# Mutating a minibinder against a Caballeronia enoyl-CoA hydratase

The target is an enoyl-CoA hydratase from Caballeronia, or possibly one domain of it: MKVAFFKGKHPGWKGWLGVLTKWWTCGPYSHCELVFGTQASTGLSTCWSSTWLDKGVRCAQIVLDPAMWDVIDVPTTAEQDAAALAWFKANEGAPYDTLALFGFLFRPLKGVGNRYFCDEACLEAMGFPEAWRYDPNSAYQLLLGVAGLLEANVKCGMVPHQLAPLESV

The starting design is a 71-residue minibinder: DTRLAELFYQFAKALKADDEDGDPEVDELLELADEFMRLARSGTLSPAEYDRYTMRIGLKIMKIMIRRQNQ

Co-folded model of the target and the binder:
């Protein structure tokens, strides 16, 4: 599963919202997307997340320009990929959690079950518990660490065949 | 520390630039953010006053964003 983290700037007040998010969370990322494939003819990637602009959970076609995005590859199974996509399809149109953007004003609160910000939706789709606890920067470090541990186990040959190369999907 | 006050001020200015209807809440936000930035730069805010300004400004921004999402 590929996860894309936005490190760029948008114009206007929406760009300044991203700057505030980066300031509060002490990192370069203000947004993230789960990536389900890229069209070779257009370079557009099929991405799922939750955004304020789109009023919640949605699918978008995005050019993941490396100048604006960092992409990590988490070695998930085909079943986990299918479950993530099914979660997004079942929750399409779920509203964005605007309160999460203002976490610097509020103590961390358990999220409302039908409201999602970008990394919360991505982590929920991937099956992580308590996804509401994360921001884009802590989610990046979580997934980077998980991917690194799984790759180390494959290289060492210490884990059974279910960590052998995933079937091409 | 003036970084949050400066961020709030830039945010308020950007909201005002996108304010076709002349929303009085945006005007009030800009005045409050400017006041906070001036006081933070002068070093005269107590920690409690700093927190009060942060809360007031953040809540105004959130209210404006919720309204704009419902347009």
């Amino acid at each position: 599963m590929k996860v894309a983290f936005f490190k760029g700037k948008h114009p206007g007040w929406k760009g300044w919202l991203g700057v505030l998010t980066k300031w509060w969370t002490c990192g370069p990322y203000s947004h993230c997307e789960l990536v389900f494939g890229t069209q070779a003819s257009t370079g557009l990637s099929t991405c799922w997340s939750s955004t304020w602009l789109d009023k919640g959970v949605r699918c978008a076609q995005i050019v993941l320009d490396p100048a604006m995005w960092d992409v990590i590859d988490v070695p998930t199974t085909a079943e986990q990929d299918a479950a993530a996509l099914a979660w997004f399809k079942a929750n399409e149109g779920a509203p964005y959690d605007t309160l999460a953007l203002f976490g610097f004003l509020f103590r961390p609160l358990k999220g409302v079950g039908n409201r999602y910000f970008c990394d919360e939706a991505c982590l929920e789709a991937m099956g992580f518990p308590e996804a509401w606890r994360y921001d884009p920067n802590s989610a990046y470090q979580l997934l980077l660490g998980v991917a690194g541990l799984l790759e180390a186990n494959v290289k060492c040959g210490m884990v059974p065949h279910q960590l052998a190369p995933l079937e091409s999907v | 520390d003036t970084r949050l006050a400066e961020l709030f001020y830039q945010f308020a200015k950007a909201l005002k630039a996108d304010d076709e209807d002349g929303d009085p809440e945006v005007d009030e936000l800009l005045e409050l953010a400017d006041e906070f930035m001036r006081l933070a730069r002068s070093g005269t805010l107590s920690p409690a006053e700093y927190d009060r300004y942060t809360m007031r400004i953040g809540l105004k921004i959130m209210k404006i964003m919720i309204r704009r999402q419902n347009q």

The target site is mostly helical and strongly hydrophobic. One stretch presents Trp13, Trp16 and Trp23 among Leu17, Val19 and Leu20. Another runs from Thr98 to Phe106 and is rich in leucine and phenylalanine. Trp52 sits in a loop, and Lys55 on a strand.

All structures and outcomes here are computed, so each statement about binding is a prediction from a modelled interface, with no measurement behind it. Each variant mutates the working design, meaning the best binder so far, and is compared with it.

## Leucine 15 to valine, glycine 58 to methionine

These mutations, in binder helices 1 and 3 respectively, leave computed binding about the same. Neither the starting design nor the variant can be placed reliably on the target, so contacts offer no explanation. The starting design stays.

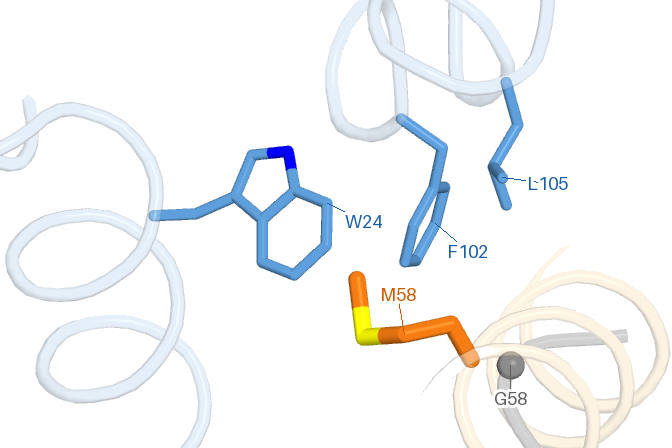
Glycine 58 to methionine with target Trp24, Phe102 and Leu105, showing the old side chain in gray, the new in orange and target residues in blue. Dashes in these pictures mark polar contacts in a single prediction; the description keeps to bonds found in a majority of the models.

## Glutamine 69 to lysine

Lysine at this helix 3 position is predicted to impair binding. It replaces a neutral amide with a positive charge, but both binders are too uncertainly placed to show why that matters. Glutamine is retained.

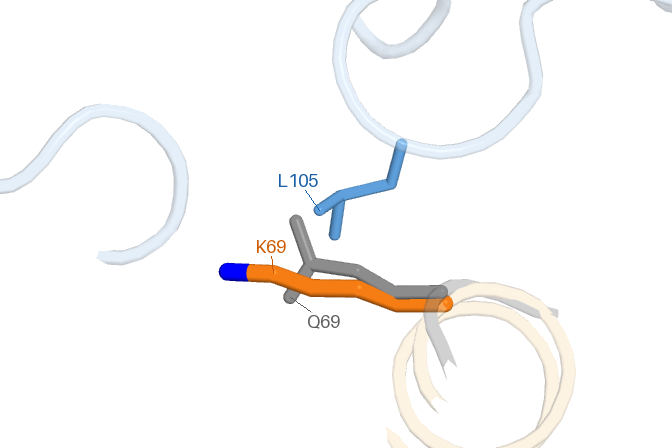
Glutamine 69 to lysine with target Leu105, the old binder overlaid on the new pose.

## Isoleucine 61 to leucine

With leucine at 61 in helix 3, the design is more likely to bind, by the model. It now adopts a well-defined position, with binder Leu61 against target Phe102. Leucine branches farther from the backbone than isoleucine, which may suit both the helix and the fit against that ring. This becomes the working design.

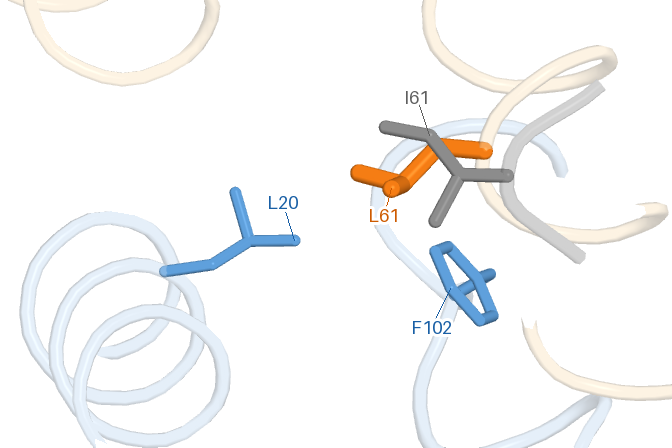
Isoleucine 61 to leucine, with target Leu20 and Phe102.

## Leucine 7 to phenylalanine

Computed binding goes down when phenylalanine takes this helix 1 position. Binder Leu7 nestles against target Val19, Leu20 and Trp23, whereas the variant has no dependable placement. The ring may be too bulky for that space, and leucine stays.

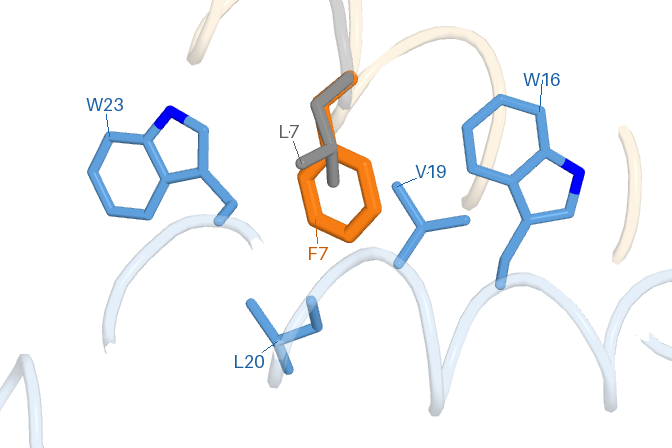
Leucine 7 to phenylalanine, with target Trp16, Val19, Leu20 and Trp23.

## Leucine 4 to methionine, phenylalanine 11 to tyrosine, arginine 68 to lysine

The modelled interface deteriorates sharply with this trio, which is dropped. In the working design, Leu4 meets target Trp23, Phe11 meets target Trp13, Trp16 and Leu17, and Arg68 meets target Trp52. The swaps look conservative, yet the binder loses its defined position. This variant alone cannot show which is responsible.

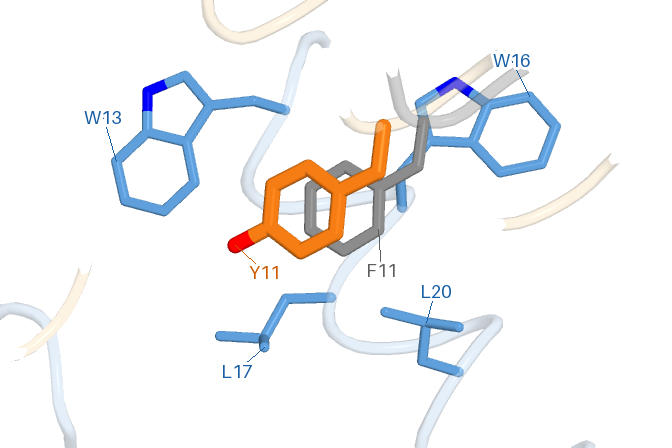
Phenylalanine 11 to tyrosine, with target Trp13, Trp16, Leu17 and Leu20.

## Glutamine 10 to lysine, methionine 65 to leucine

Predicted binding holds steady with this pair. Binder Lys10 rests on target Trp16 as glutamine does, and binder Leu65 preserves methionine's contacts with target Trp13, Leu17, Trp52 and Phe102. Both seem adequate stand-ins, although binder Arg68 loses touch with target Trp52. Neither is carried forward.

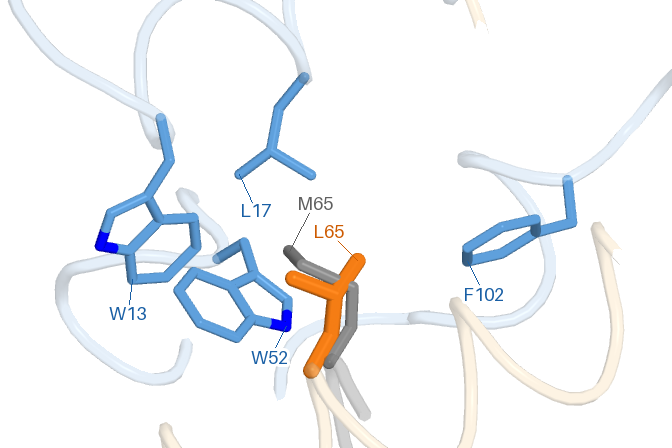
Methionine 65 to leucine, with target Trp13, Leu17, Trp52 and Phe102.

## Alanine 14 to leucine

Leucine at 14 in helix 1 is predicted to impair binding severely. The binder's alanine sets its methyl group against target Trp13, and with leucine no clear binding arrangement emerges. There is probably little room for a larger side chain, so alanine stays.

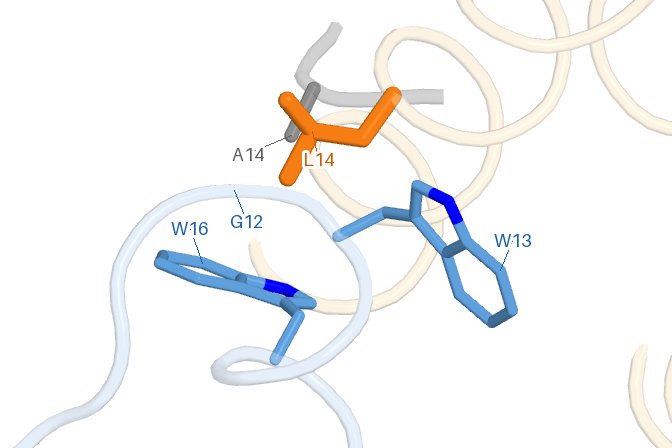
Alanine 14 to leucine, with target Gly12, Trp13 and Trp16.

## Phenylalanine 11 to tyrosine

On its own, tyrosine at 11 makes the design far less likely to bind, by the model. Binder Phe11 lies among target Trp13, Trp16 and Leu17, and adding a hydroxyl leaves the binder's placement uncertain. Burying a polar group without a partner is a plausible cause. The mutation is discarded, and could by itself account for the earlier trio's decline.

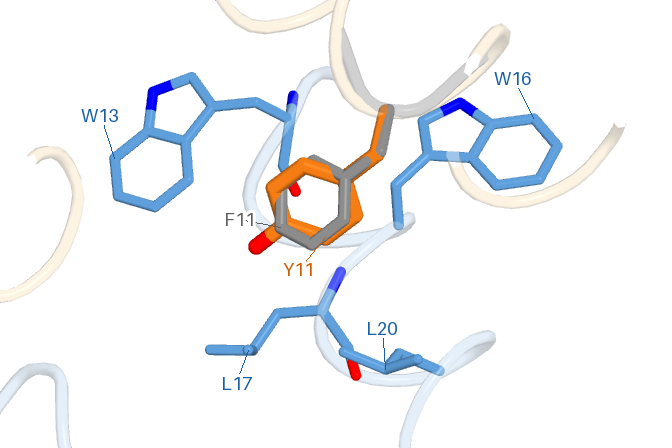
Phenylalanine 11 to tyrosine, overlaid on the earlier pose with target Trp13, Trp16, Leu17 and Leu20.

## Arginine 3 to lysine, glutamine 10 to phenylalanine, leucine 59 to tyrosine

Together these make little difference to computed binding. Binder position 3 gives up a glancing contact with target Trp23, position 10 still lies on target Trp16, and position 59 goes from packing against target Leu105 to grazing it. The new rings find no new partners, and the working design stands.

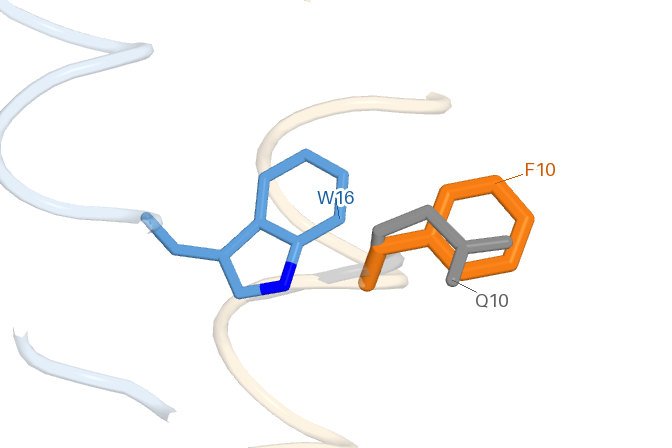
Glutamine 10 to phenylalanine, with target Trp16.

## Glutamine 69 to leucine

The modelled interface deteriorates with leucine at 69. Binder Gln69 lies against target Trp52 and Lys55, hydrogen bonds to the Trp52 backbone and target Thr98, and bonds to Lys55 through its own backbone. Leucine's side chain cannot hydrogen bond, which may be why the variant lacks a reliable pose. Glutamine stays.

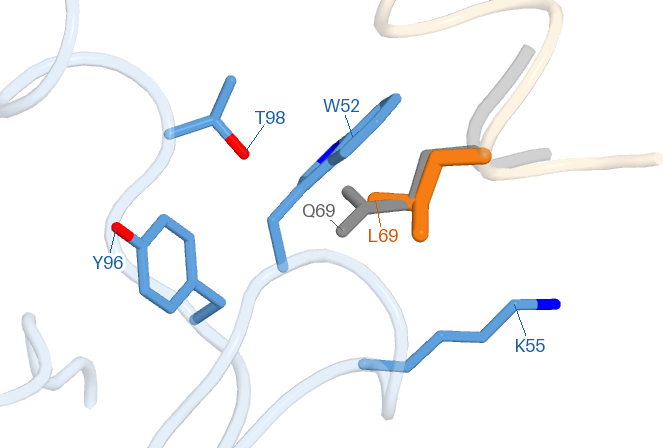
Glutamine 69 to leucine, with target Trp52, Lys55, Tyr96 and Thr98.

## Leucine 4 to isoleucine, methionine 65 to glutamate, glutamine 69 to isoleucine

Computed binding goes down steeply with this combination, which is set aside. The binder can no longer be placed with confidence. Its Glu65 brings a charge where methionine touches target Trp13, Leu17, Trp52 and Phe102, its Ile69 lacks the hydrogen-bonding amide, and its Ile4 reshapes a side chain facing target Trp23. Any of these could contribute.

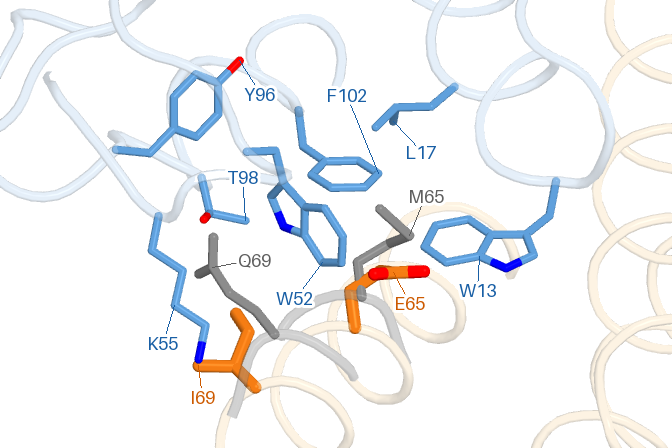
Methionine 65 to glutamate and glutamine 69 to isoleucine, overlaid on the earlier pose with target residues including Trp13, Trp52, Lys55 and Phe102.

## Alanine 14 to leucine, arginine 68 to valine

This variant is less likely to bind, by the model, and is not kept. Binder Ala14 and Arg68 touch target Trp13 and Trp52 respectively, while the variant's position is unresolved. Crowding at 14 again fits the result, though valine's effect is not isolated.

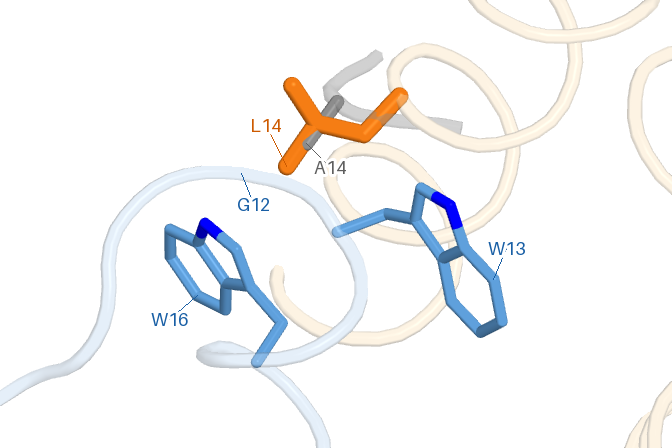
Alanine 14 to leucine, with target Gly12, Trp13 and Trp16.

## Methionine 62 to tyrosine

Tyrosine at 62 in helix 3 is predicted to improve binding. It keeps methionine's contacts with target Leu99, Phe102 and Phe106 and also reaches target Thr98. The broad ring probably covers this patch more fully than a slender chain can. Tyr62 joins the working design.

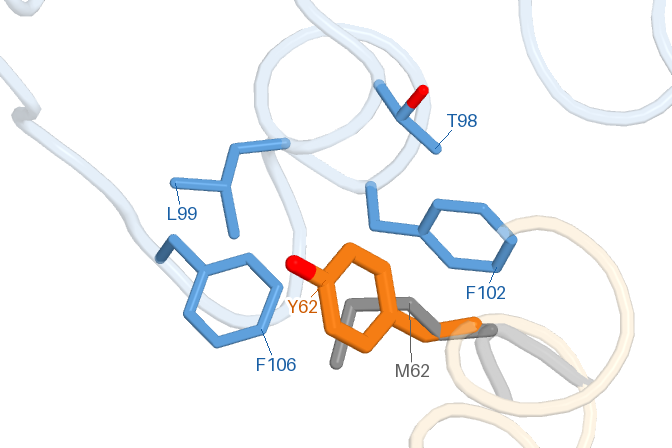
Methionine 62 to tyrosine, with target Thr98, Leu99, Phe102 and Phe106.

## Tyrosine 62 to phenylalanine, glutamine 69 to arginine

This pair is predicted to impair binding greatly, and no convincing pose remains. Binder position 62 loses its hydroxyl, while a long, charged side chain at 69 replaces the amide that bonds to target Thr98 and the Trp52 backbone. Earlier results cast suspicion on arginine without clearing phenylalanine. Both are dropped.

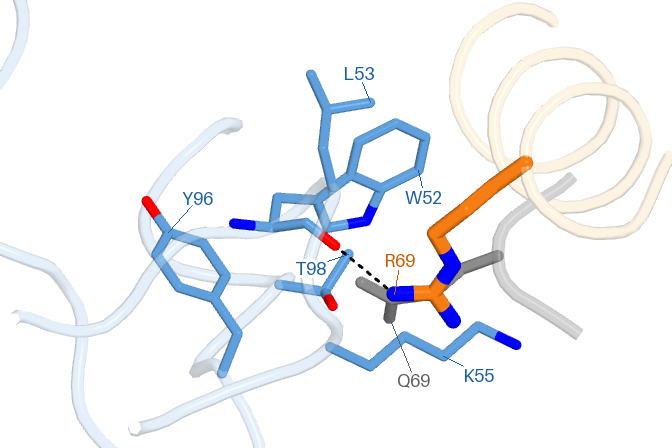
Glutamine 69 to arginine, with target Trp52, Leu53, Lys55, Tyr96 and Thr98.

## Arginine 3 to glutamate, phenylalanine 11 to isoleucine, leucine 15 to methionine

Computed binding goes up with these helix 1 mutations, and all are carried forward. Binder Glu3 leans on target Trp23 and hydrogen bonds to it, where arginine has no consistent contact. Binder Ile11 keeps target Trp16 and Leu17 but trades Trp13 for Leu20. Binder Met15 touches target Trp13, as leucine does.

Elsewhere, binder Ala14 and Met65 gain target Gly12 and Thr98 respectively. Binder Asp18 loses its hydrogen bond and packing with target Trp13, and binder Thr54 leaves target Phe104. The helices may be settling into a better fit, but no single mutation can take the credit.

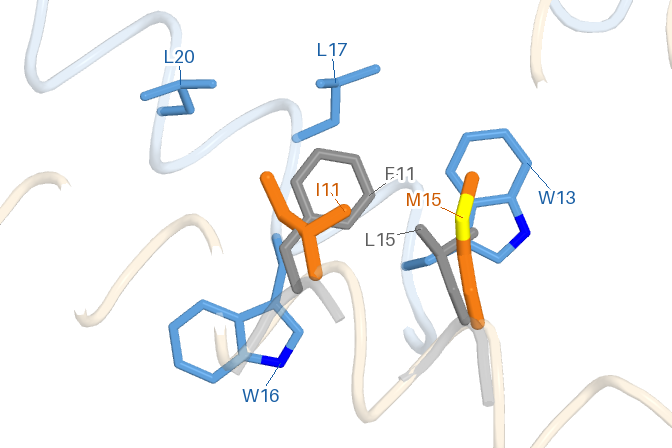
Phenylalanine 11 to isoleucine and leucine 15 to methionine, with target Trp13, Trp16, Leu17 and Leu20.

## Glutamine 69 to methionine

With methionine at 69, the modelled interface deteriorates badly. The side chain still lies against target Trp52 and Lys55, and binder Thr54 even regains target Phe104, but the hydrogen bond to the Trp52 backbone is gone. Because the packing survives, that bond looks like glutamine's key contribution. Gln69 stays.

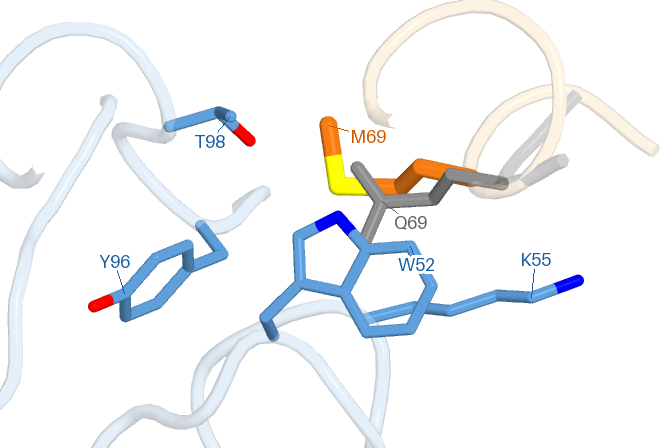
Glutamine 69 to methionine, with target Trp52, Lys55, Tyr96 and Thr98.

## Leucine 61 to valine, arginine 68 to glutamate

By the model, these helix 3 mutations make binding less likely. The contacts do not explain it: binder positions 61 and 68 still touch target Phe102 and Trp52 respectively, and binder Met65 adds target Leu101. Valine's shorter, isoleucine-like shape or the charge reversal could be responsible. Neither is kept.

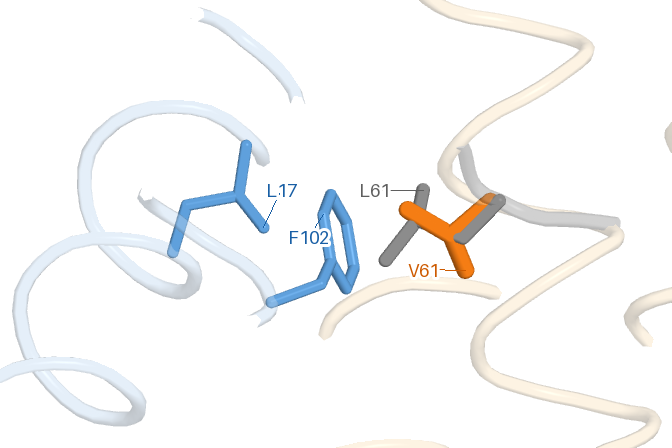
Leucine 61 to valine, with target Leu17 and Phe102.

## Leucine 7 to isoleucine, isoleucine 66 to glutamate

The modelled interface improves with this pair, and both are kept. Binder Ile7 holds target Val19, Leu20 and Trp23 while releasing Trp16. In helix 3, Glu66 turns a packing contact with target Thr98 into a hydrogen bond, and binder Thr54 regains target Phe104. A carboxylate plausibly suits threonine's hydroxyl, though either mutation could supply the gain.

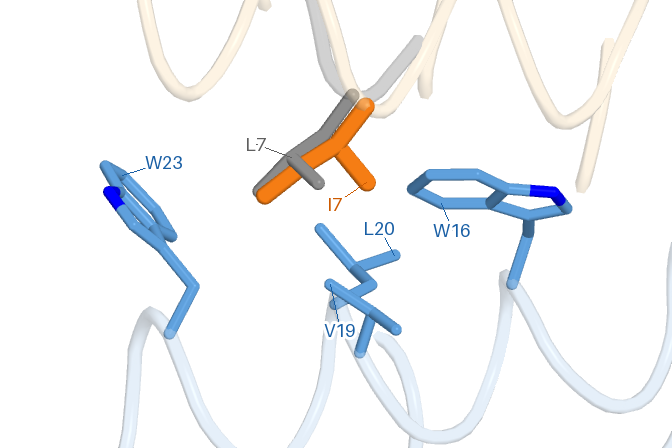
Leucine 7 to isoleucine, with target Trp16, Val19, Leu20 and Trp23.

## The final design

That last variant is the best overall: DTELAEIFYQIAKAMKADDEDGDPEVDELLELADEFMRLARSGTLSPAEYDRYTMRIGLKLYKIMERRQNQ

It differs from the start by Glu3, Ile7, Ile11, Met15, Leu61, Tyr62 and Glu66. By the model it is far more likely to bind than the starting design, with a confidently predicted interface formed mainly by helices 1 and 3.

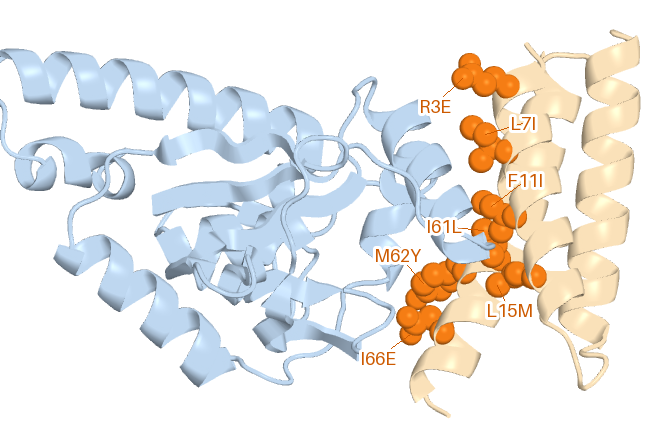
The final complex, with the target in pale blue, the binder in pale orange and side chains that differ from the start as orange spheres.

## What this target wants from a binder

On binder helix 1, the predictions favor closely fitting nonpolar side chains: aliphatic residues at 7 and 11 against the target's Trp16 to Trp23 stretch, and a small alanine at 14 beside target Gly12 and Trp13. Binder Leu4, Phe8 and Met15 extend this face, although their individual contributions are untested.

On helix 3, they favor Leu61 and Tyr62 around target Phe102, with methionine or leucine at 65 bridging target Trp13, Leu17, Trp52 and Phe102. Polar groups appear useful where they have partners. The strongest case is binder Gln69, which bonds to the backbone of target Trp52. Binder Glu66 at target Thr98 and binder Glu3 at target Trp23 are supported only in combination with other mutations, while binder position 10 seems tolerant.

The predictions argue against phenylalanine at 7, tyrosine at 11, extra bulk at 14 and replacing Gln69. More tentatively, they disfavor branching close to the backbone at 61 and a charge at 65. Even on this oily site, they favor side chains that fit and keep their hydrogen bonds over ones that simply add hydrophobic bulk.